User: The target is ribosomal RNA large subunit methyltransferase H.

Target sequence: MQIQLLAVGTKMPTWVTEGFNEYKKRFPADCKLVLHEIAAQKRTRKADLNRVMQQEGKSLLQAIPKGNRIVTLEVKGQAWDTPKLAQQLEKWQMDGRDVTLLIGGPEGLSDECLAAAEQRWSLSKLTLPHPVVRLIVAESLYRAWSLNNNHPYHRE

Starting minibinder sequence: GLSPSEEAIEEADIELALKIMRRVLDAFREENGGPPTEEQKEAVLEFFKKPGNRERTRRVEEVIAEQ

A model of the two together, with the target as the first chain:
Amino acid sequence: MQIQLLAVGTKMPTWVTEGFNEYKKRFPADCKLVLHEIAAQKRTRKADLNRVMQQEGKSLLQAIPKGNRIVTLEVKGQAWDTPKLAQQLEKWQMDGRDVTLLIGGPEGLSDECLAAAEQRWSLSKLTLPHPVVRLIVAESLYRAWSLNNNHPYHRE
Amino acid sequence: GLSPSEEAIEEADIELALKIMRRVLDAFREENGGPPTEEQKEAVLEFFKKPGNRERTRRVEEVIAEQ
Repeated sequence: MQIQLLAVGTKMPTWVTEGFNEYKKRFPADCKLVLHEIAAQKRTRKADLNRVMQQEGKSLLQAIPKGNRIVTLEVKGQAWDTPKLAQQLEKWQMDGRDVTLLIGGPEGLSDECLAAAEQRWSLSKLTLPHPVVRLIVAESLYRAWSLNNNHPYHRE
Repeated sequence: GLSPSEEAIEEADIELALKIMRRVLDAFREENGGPPTEEQKEAVLEFFKKPGNRERTRRVEEVIAEQ
């Protein structure tokens, strides 16, 4: 199974890329973590942020590999602690489809993206700073994977 | 108990988590133009602590206390 983080935003700070790759390399070939970045729309002073968010949403949806399970990351989604996320990982592996996790820009995901989701996941009740979201996702997934595989990282 | 190799893996993974945690707190500082709020610190603490891991929980709490 491949889990693709499909995220709005390129040209992230080096520490974001390095932190993500540290968790990515800890995943085995049968539970592969990958990142696919979508170019952000320009946010000029006069930009209509709703339109920007809708355009980014269309770009995200067009980039989803055919037949993938679609999961959105958004504040009003379900809060999954480590045991619950580990149960979701097992469910995804048993389902046999690859998984795409949608990560919007700073303004969040469009309604079209949310409507396409099979599951909606909330990392925090607070809006996290945009650059760190992909790192938090990678850490959360590694912690859940570690639980399913009795890896020392998880310890309850 | 953990074997010596499992202890080394656990320490490396705790160090990585703390590094990421500090980066998250720094991102909140940048966003706020000042220290993380109490709500932000609480959310970060709850996210990064690991109740079944006393060493990780202790070190996570120390990072929060520095804020």

Reply: All structures and effects on binding discussed here are computed predictions, not measurements.

User: The first step changes the binder by E6S and K50D. E6, in helix 1, rests on target P152, while the loop residue K50 touches target H154 and hydrogen-bonds to the backbone there and at Y153. What happens?

Reply: This variant is expected to be a much stronger binder and becomes the incumbent, the design that further changes build on. S6 has no steady contact, and D50 hydrogen-bonds to target H154. An acid may suit the surroundings of target R143 better than lysine does, but this step cannot separate the two changes.

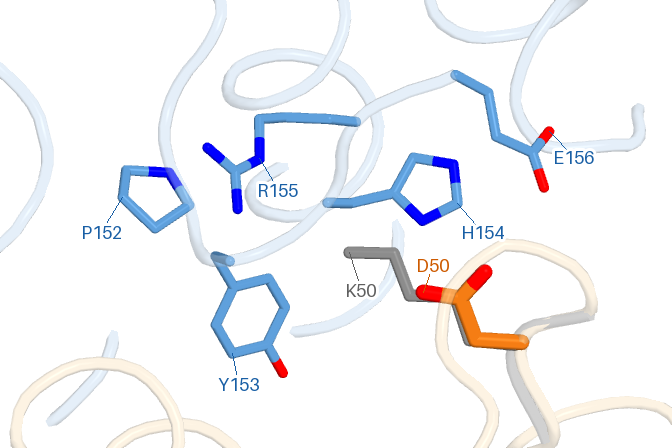
K50D near target Y153 and H154, with the old side chain gray, the new one orange and target residues blue. Each close-up shows one of several predicted models, with close polar atoms joined by dashes; the text counts only contacts that most of the models share.

User: What about E39I, Q40V and D50L? In helix 2, E39 lies against target L126 and Q40 grazes it, while D50 bonds to target H154.

Reply: A weaker binder is expected, so the incumbent stays. I39 and V40 only brush target L126, and L50 touches target H154 without the hydrogen bond. The added hydrophobic groups seem to find little to bury against.

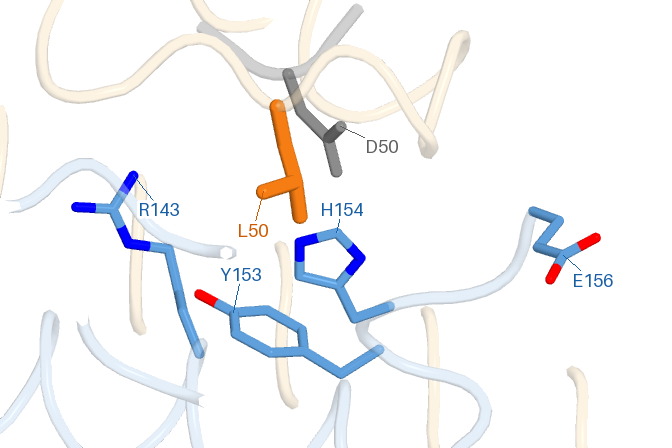
D50L beside target R143, Y153 and H154.

User: And S6E alone? S6 has no lasting contact with the target.

Reply: The result is expected to be a much weaker binder and is dropped. E6 finds no steady partner either, and the binder shifts on the target. Serine is therefore favored in this background, perhaps because an unpaired charge is costly on an already acidic helix.

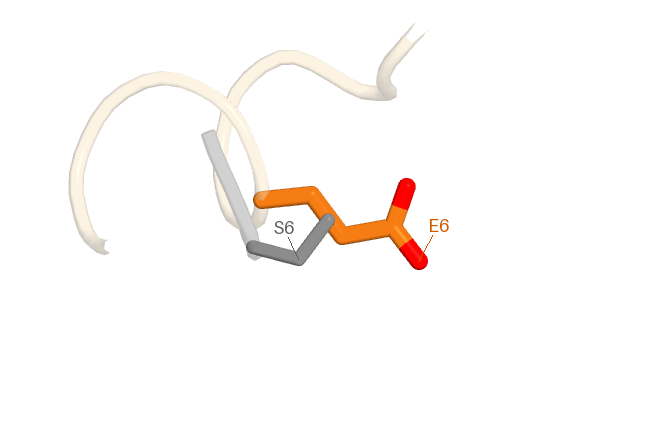
S6E, with the old binder laid onto the new pose and no target residue near enough to draw.

User: What does I20A do? I20, in helix 1, leans on target Y23.

Reply: It is expected to make a much weaker binder, so I20 stays. A20 makes no steady contact, and the binder sits differently. The larger hydrophobic side chain probably helps seat helix 1.

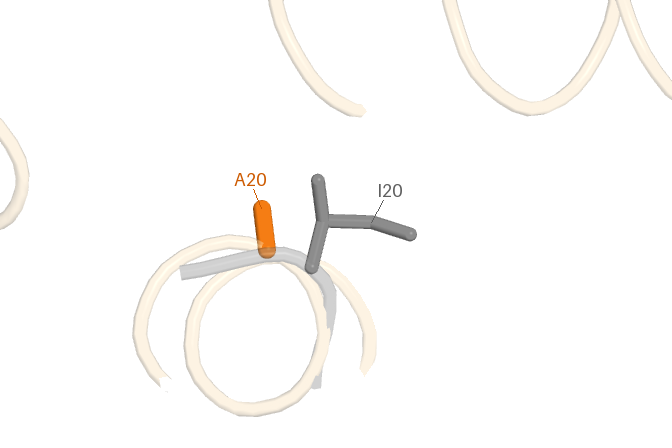
I20A, with the old binder overlaid on the new pose and no target residue within drawing range.

User: How does A27E fare? A27, further along helix 1, touches target P129.

Reply: Predicted binding is about the same, and A27 is retained. E27 keeps target P129 and reaches W15, while small contacts come and go elsewhere. The site appears open enough for a longer, charged side chain.

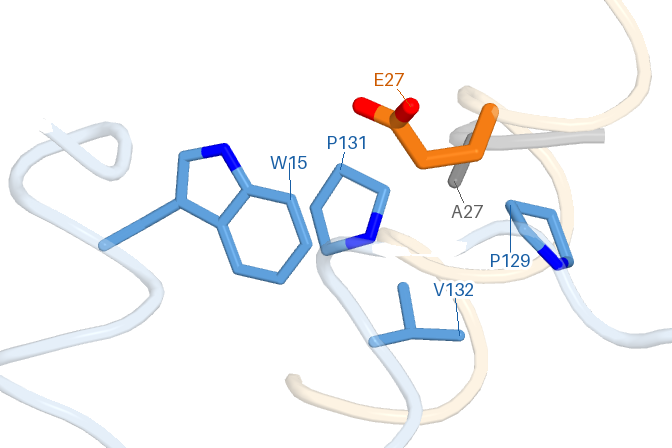
A27E beside target W15 and P129.

User: Suppose A27Y comes with F47D. A27 meets target P129, while F47, in helix 2, lies against target I136 and E139 and has a backbone hydrogen bond to R143.

Reply: That pair is expected to give a weaker binder and is set aside. Y27 touches target P129 and P131. D47 keeps the backbone bond and hydrogen-bonds to target S124, but leaves I136 and E139. Putting a charge in a largely hydrophobic site is the likely cost, though Y27 may contribute.

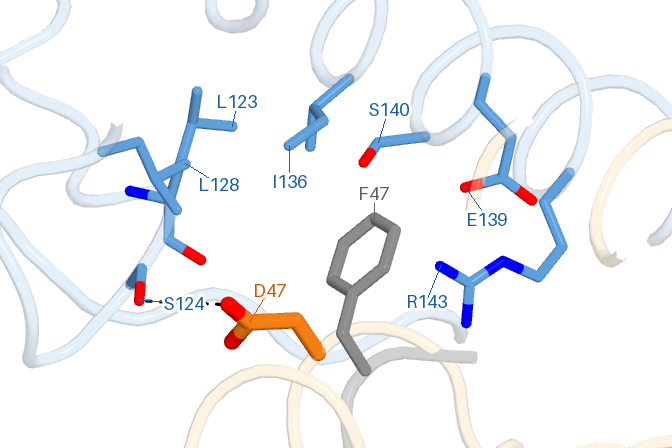
F47D among target S124, L128, I136 and R143.

User: Next are S6E and E10V in helix 1, with E55R in helix 3. None of the old residues touches the target steadily. What follows?

Reply: This design is expected to be a stronger binder, and all three changes enter the incumbent. E6 touches target P152 and forms a salt bridge with R155, V10 rests on target P152 and Y153, and R55 pairs with target E156. The glutamate that is unfavorable alone now has a partner, possibly because its companions help position it.

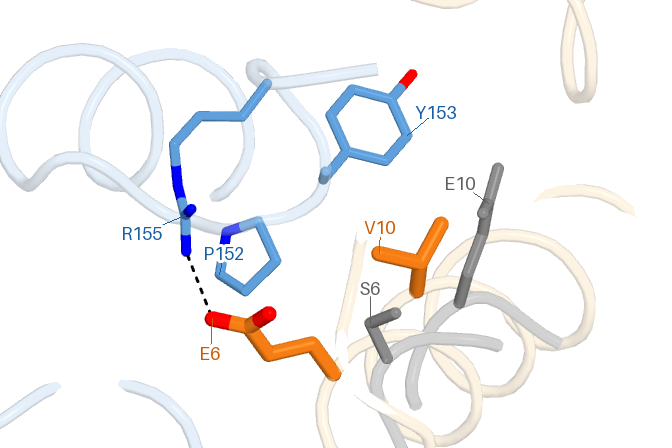
E10V and S6E near target P152, Y153 and R155.

User: What of R23I with F28N? In helix 1, R23 lies against target W15, and F28 against target P129.

Reply: The expectation is a much weaker binder, so neither is kept. I23 still meets target W15, but N28 leaves P129 to bond with the backbone of target T127. Binder E6 and V10 also lose target P152, and the E6 salt bridge goes. Removing the hydrophobic ring may unsettle the helix's placement, although R23I could share the blame.

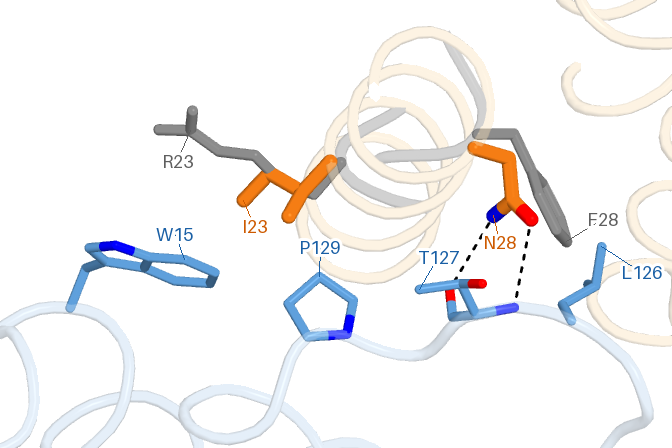
F28N and R23I near target W15, T127 and P129, with the old binder laid onto the new pose.

User: How about I9A, L16R and D50I? In helix 1, I9 grazes target H151, and L16 touches target E22 and Y23. D50 now has a salt bridge to target R143 and a hydrogen bond to Y153.

Reply: Together they are expected to yield a weaker binder, and the incumbent stands. A9 has no steady contact, R16 meets target Y23 and the like-charged R26, and I50 touches target R143 and Y153 without polar bonds. Both repulsion and the lost salt bridge are plausible causes.

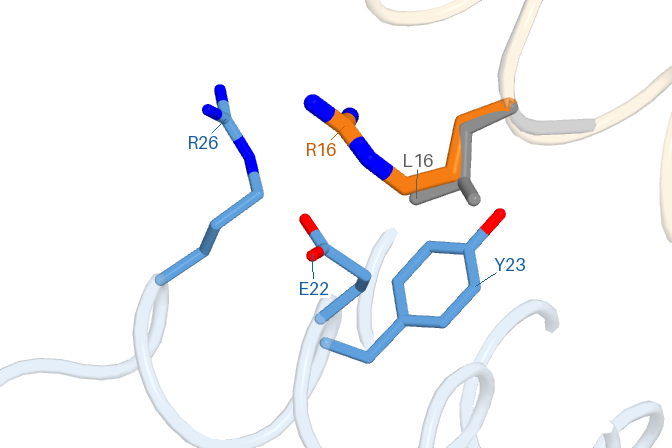
L16R beside target E22, Y23 and R26.

User: And I14V, where helix 1 meets target Y153?

Reply: An about equally strong binder is expected, and I14 remains. V14 still reaches target Y153, suggesting that isoleucine's extra carbon adds little.

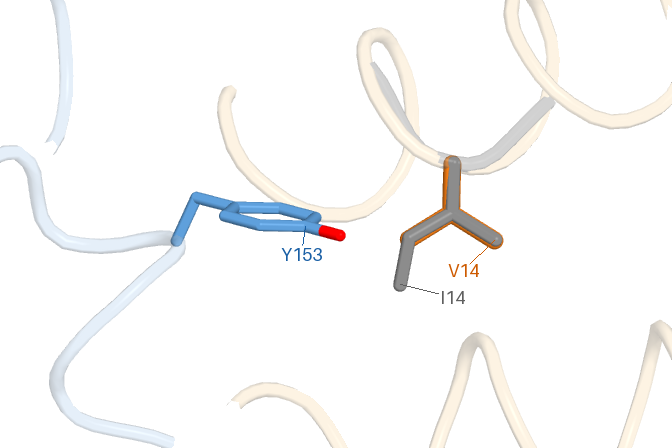
I14V next to target Y153.

User: What happens with R56L? R56, in helix 3, forms a salt bridge with target E139 and touches Y153 and the like-charged R143.

Reply: Predicted binding hardly moves, so R56 stays. Of those partners, L56 keeps only target Y153, and binder D50 loses its salt bridge. Relief from repulsion may offset the lost attractions.

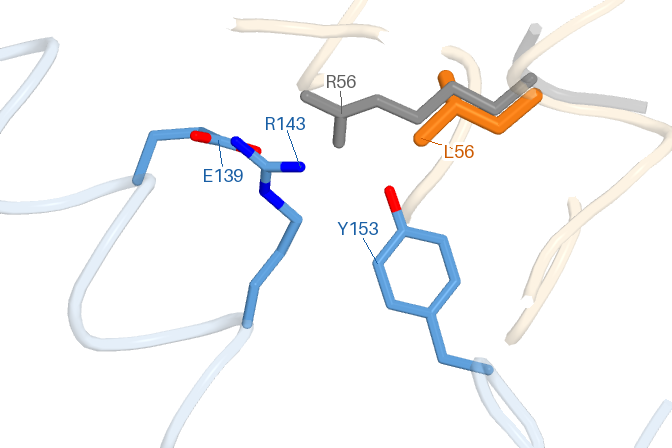
R56L near target E139, R143 and Y153.

User: And R56W, replacing the same arginine and its contacts?

Reply: This one is expected to be a weaker binder and is discarded. W56 has no steady contact, and binder V10 and I14 lose target Y153 too. Since leucine is tolerated, the ring's bulk is a likelier cause than the missing charge.

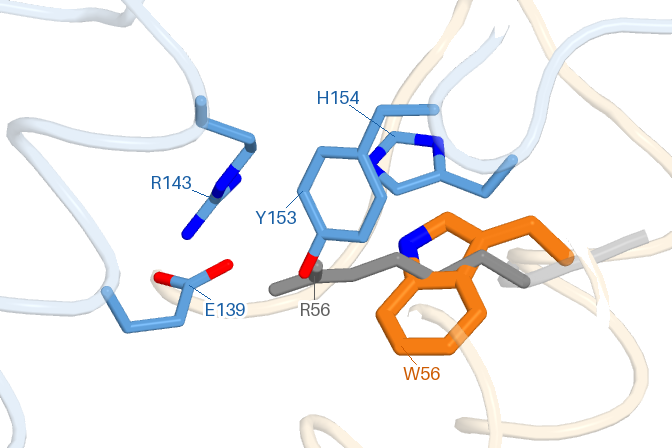
R56W with target E139, R143, Y153 and H154.

User: What does F47I give? F47 currently rests on target I136, with its backbone bond to R143.

Reply: A stronger binder is expected, and it becomes the incumbent. I47 keeps both contacts and adds target L128. Binder F28 also reaches L128, while binder A17 and E31 gain target E139 and P129, respectively. The branched side chain probably fits this hydrophobic site better and lets helix 1 settle closer.

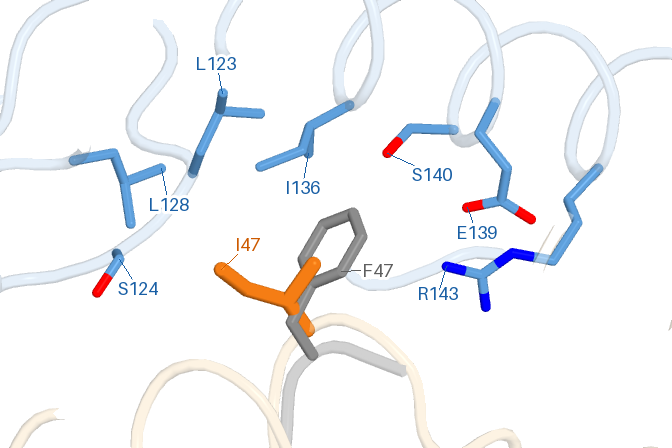
F47I among target L128, I136 and R143.

User: Consider A12E, E39M and N53W. A12, in helix 1, skims target R26, and E39 touches target L126. The loop residue N53 lies on target Y153 and bonds to its backbone.

Reply: The variant is expected to be a comparable binder and is not adopted. E12 and M39 keep much the same contacts. W53 lies against target R143 and Y153, but binder positions 50 and 53 lose their hydrogen bonds to Y153. New packing may balance those losses.

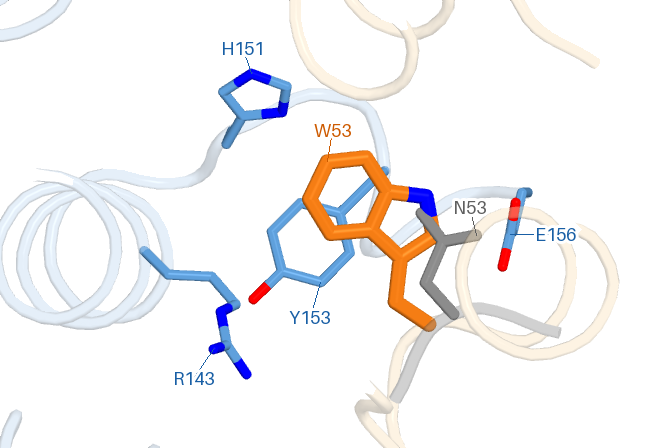
N53W beside target R143 and Y153.

User: What about E6V, F48Y and D50L? E6 engages target P152 and R155, F48 in helix 2 touches target I136, and D50 bonds to target R143 and Y153.

Reply: They are expected to produce a weaker binder, leaving the incumbent in place. V6 keeps only target P152, Y48 moves to target E139, and L50 touches target T82, R143, Y153 and H154. The wider packing apparently fails to repay the lost salt bridges and I136 contact, though no change is isolated.

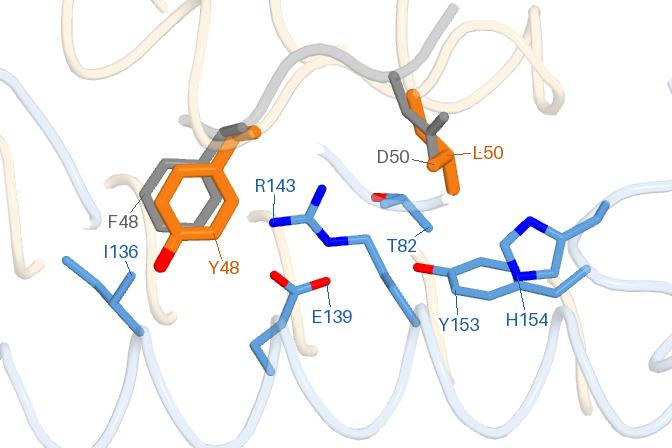
D50L and F48Y near target T82, I136, E139, R143 and Y153.

User: And F28I, E39R and R56K? F28 touches target L128 and P129, E39 touches target L126, and R56 meets target E139, R143 and Y153.

Reply: A binder of similar strength is expected, so the incumbent holds. I28 keeps target P129, R39 keeps target L126, and K56 pairs with target E139 and hydrogen-bonds to Y153. The replacements seem to do similar jobs, even though binder D50 loses its salt bridge.

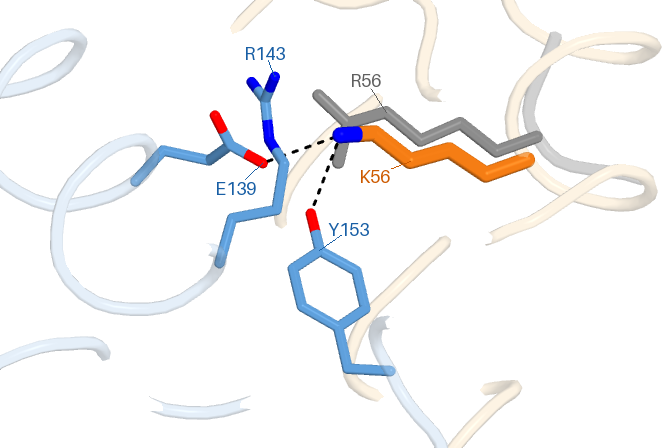
R56K near target E139, R143 and Y153.

User: Which design ranks highest overall?

Reply: The incumbent from the F47I step, which is expected to be a much stronger binder than the start. It carries E10V, F47I, K50D and E55R, with position 6 back at glutamate.

Final sequence: GLSPSEEAIVEADIELALKIMRRVLDAFREENGGPPTEEQKEAVLEIFKDPGNRRRTRRVEEVIAEQ

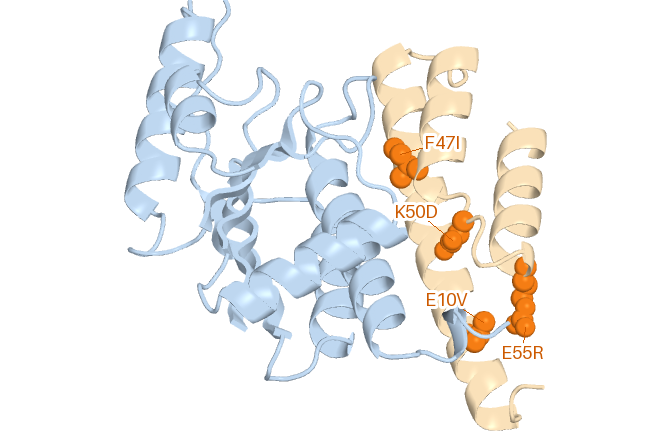
The whole final complex, with the target pale blue, the binder pale orange and side chains that differ from the start as orange spheres.

User: What does this target want from a binder?

Reply: The predictions favor a hydrophobic center, with binder I20, V24, F28, I47 and F48 covering target L128, P129, V132, L135 and I136. The clearest preferences are for isoleucine over alanine at 20 and over phenylalanine at 47. Position 28 appears to accept either phenylalanine or isoleucine.

Around that center, they favor matched charges, with binder D13 facing target R26, D50 facing target R143 and R55 near target E156, plus packing on target Y153 from binder V10 and I14. That support comes largely from contacts and combined changes. Glutamate at 6 is favored only alongside V10 and R55. Position 56 tolerates arginine, leucine or, in combination, lysine, and 14, 27 and 39 allow some variation.

The predictions argue against alanine at 20 and tryptophan at 56. Less directly, they also disfavor polar residues at 28 or 47, a positive charge at 16 beside target R26, and a hydrophobic replacement for D50.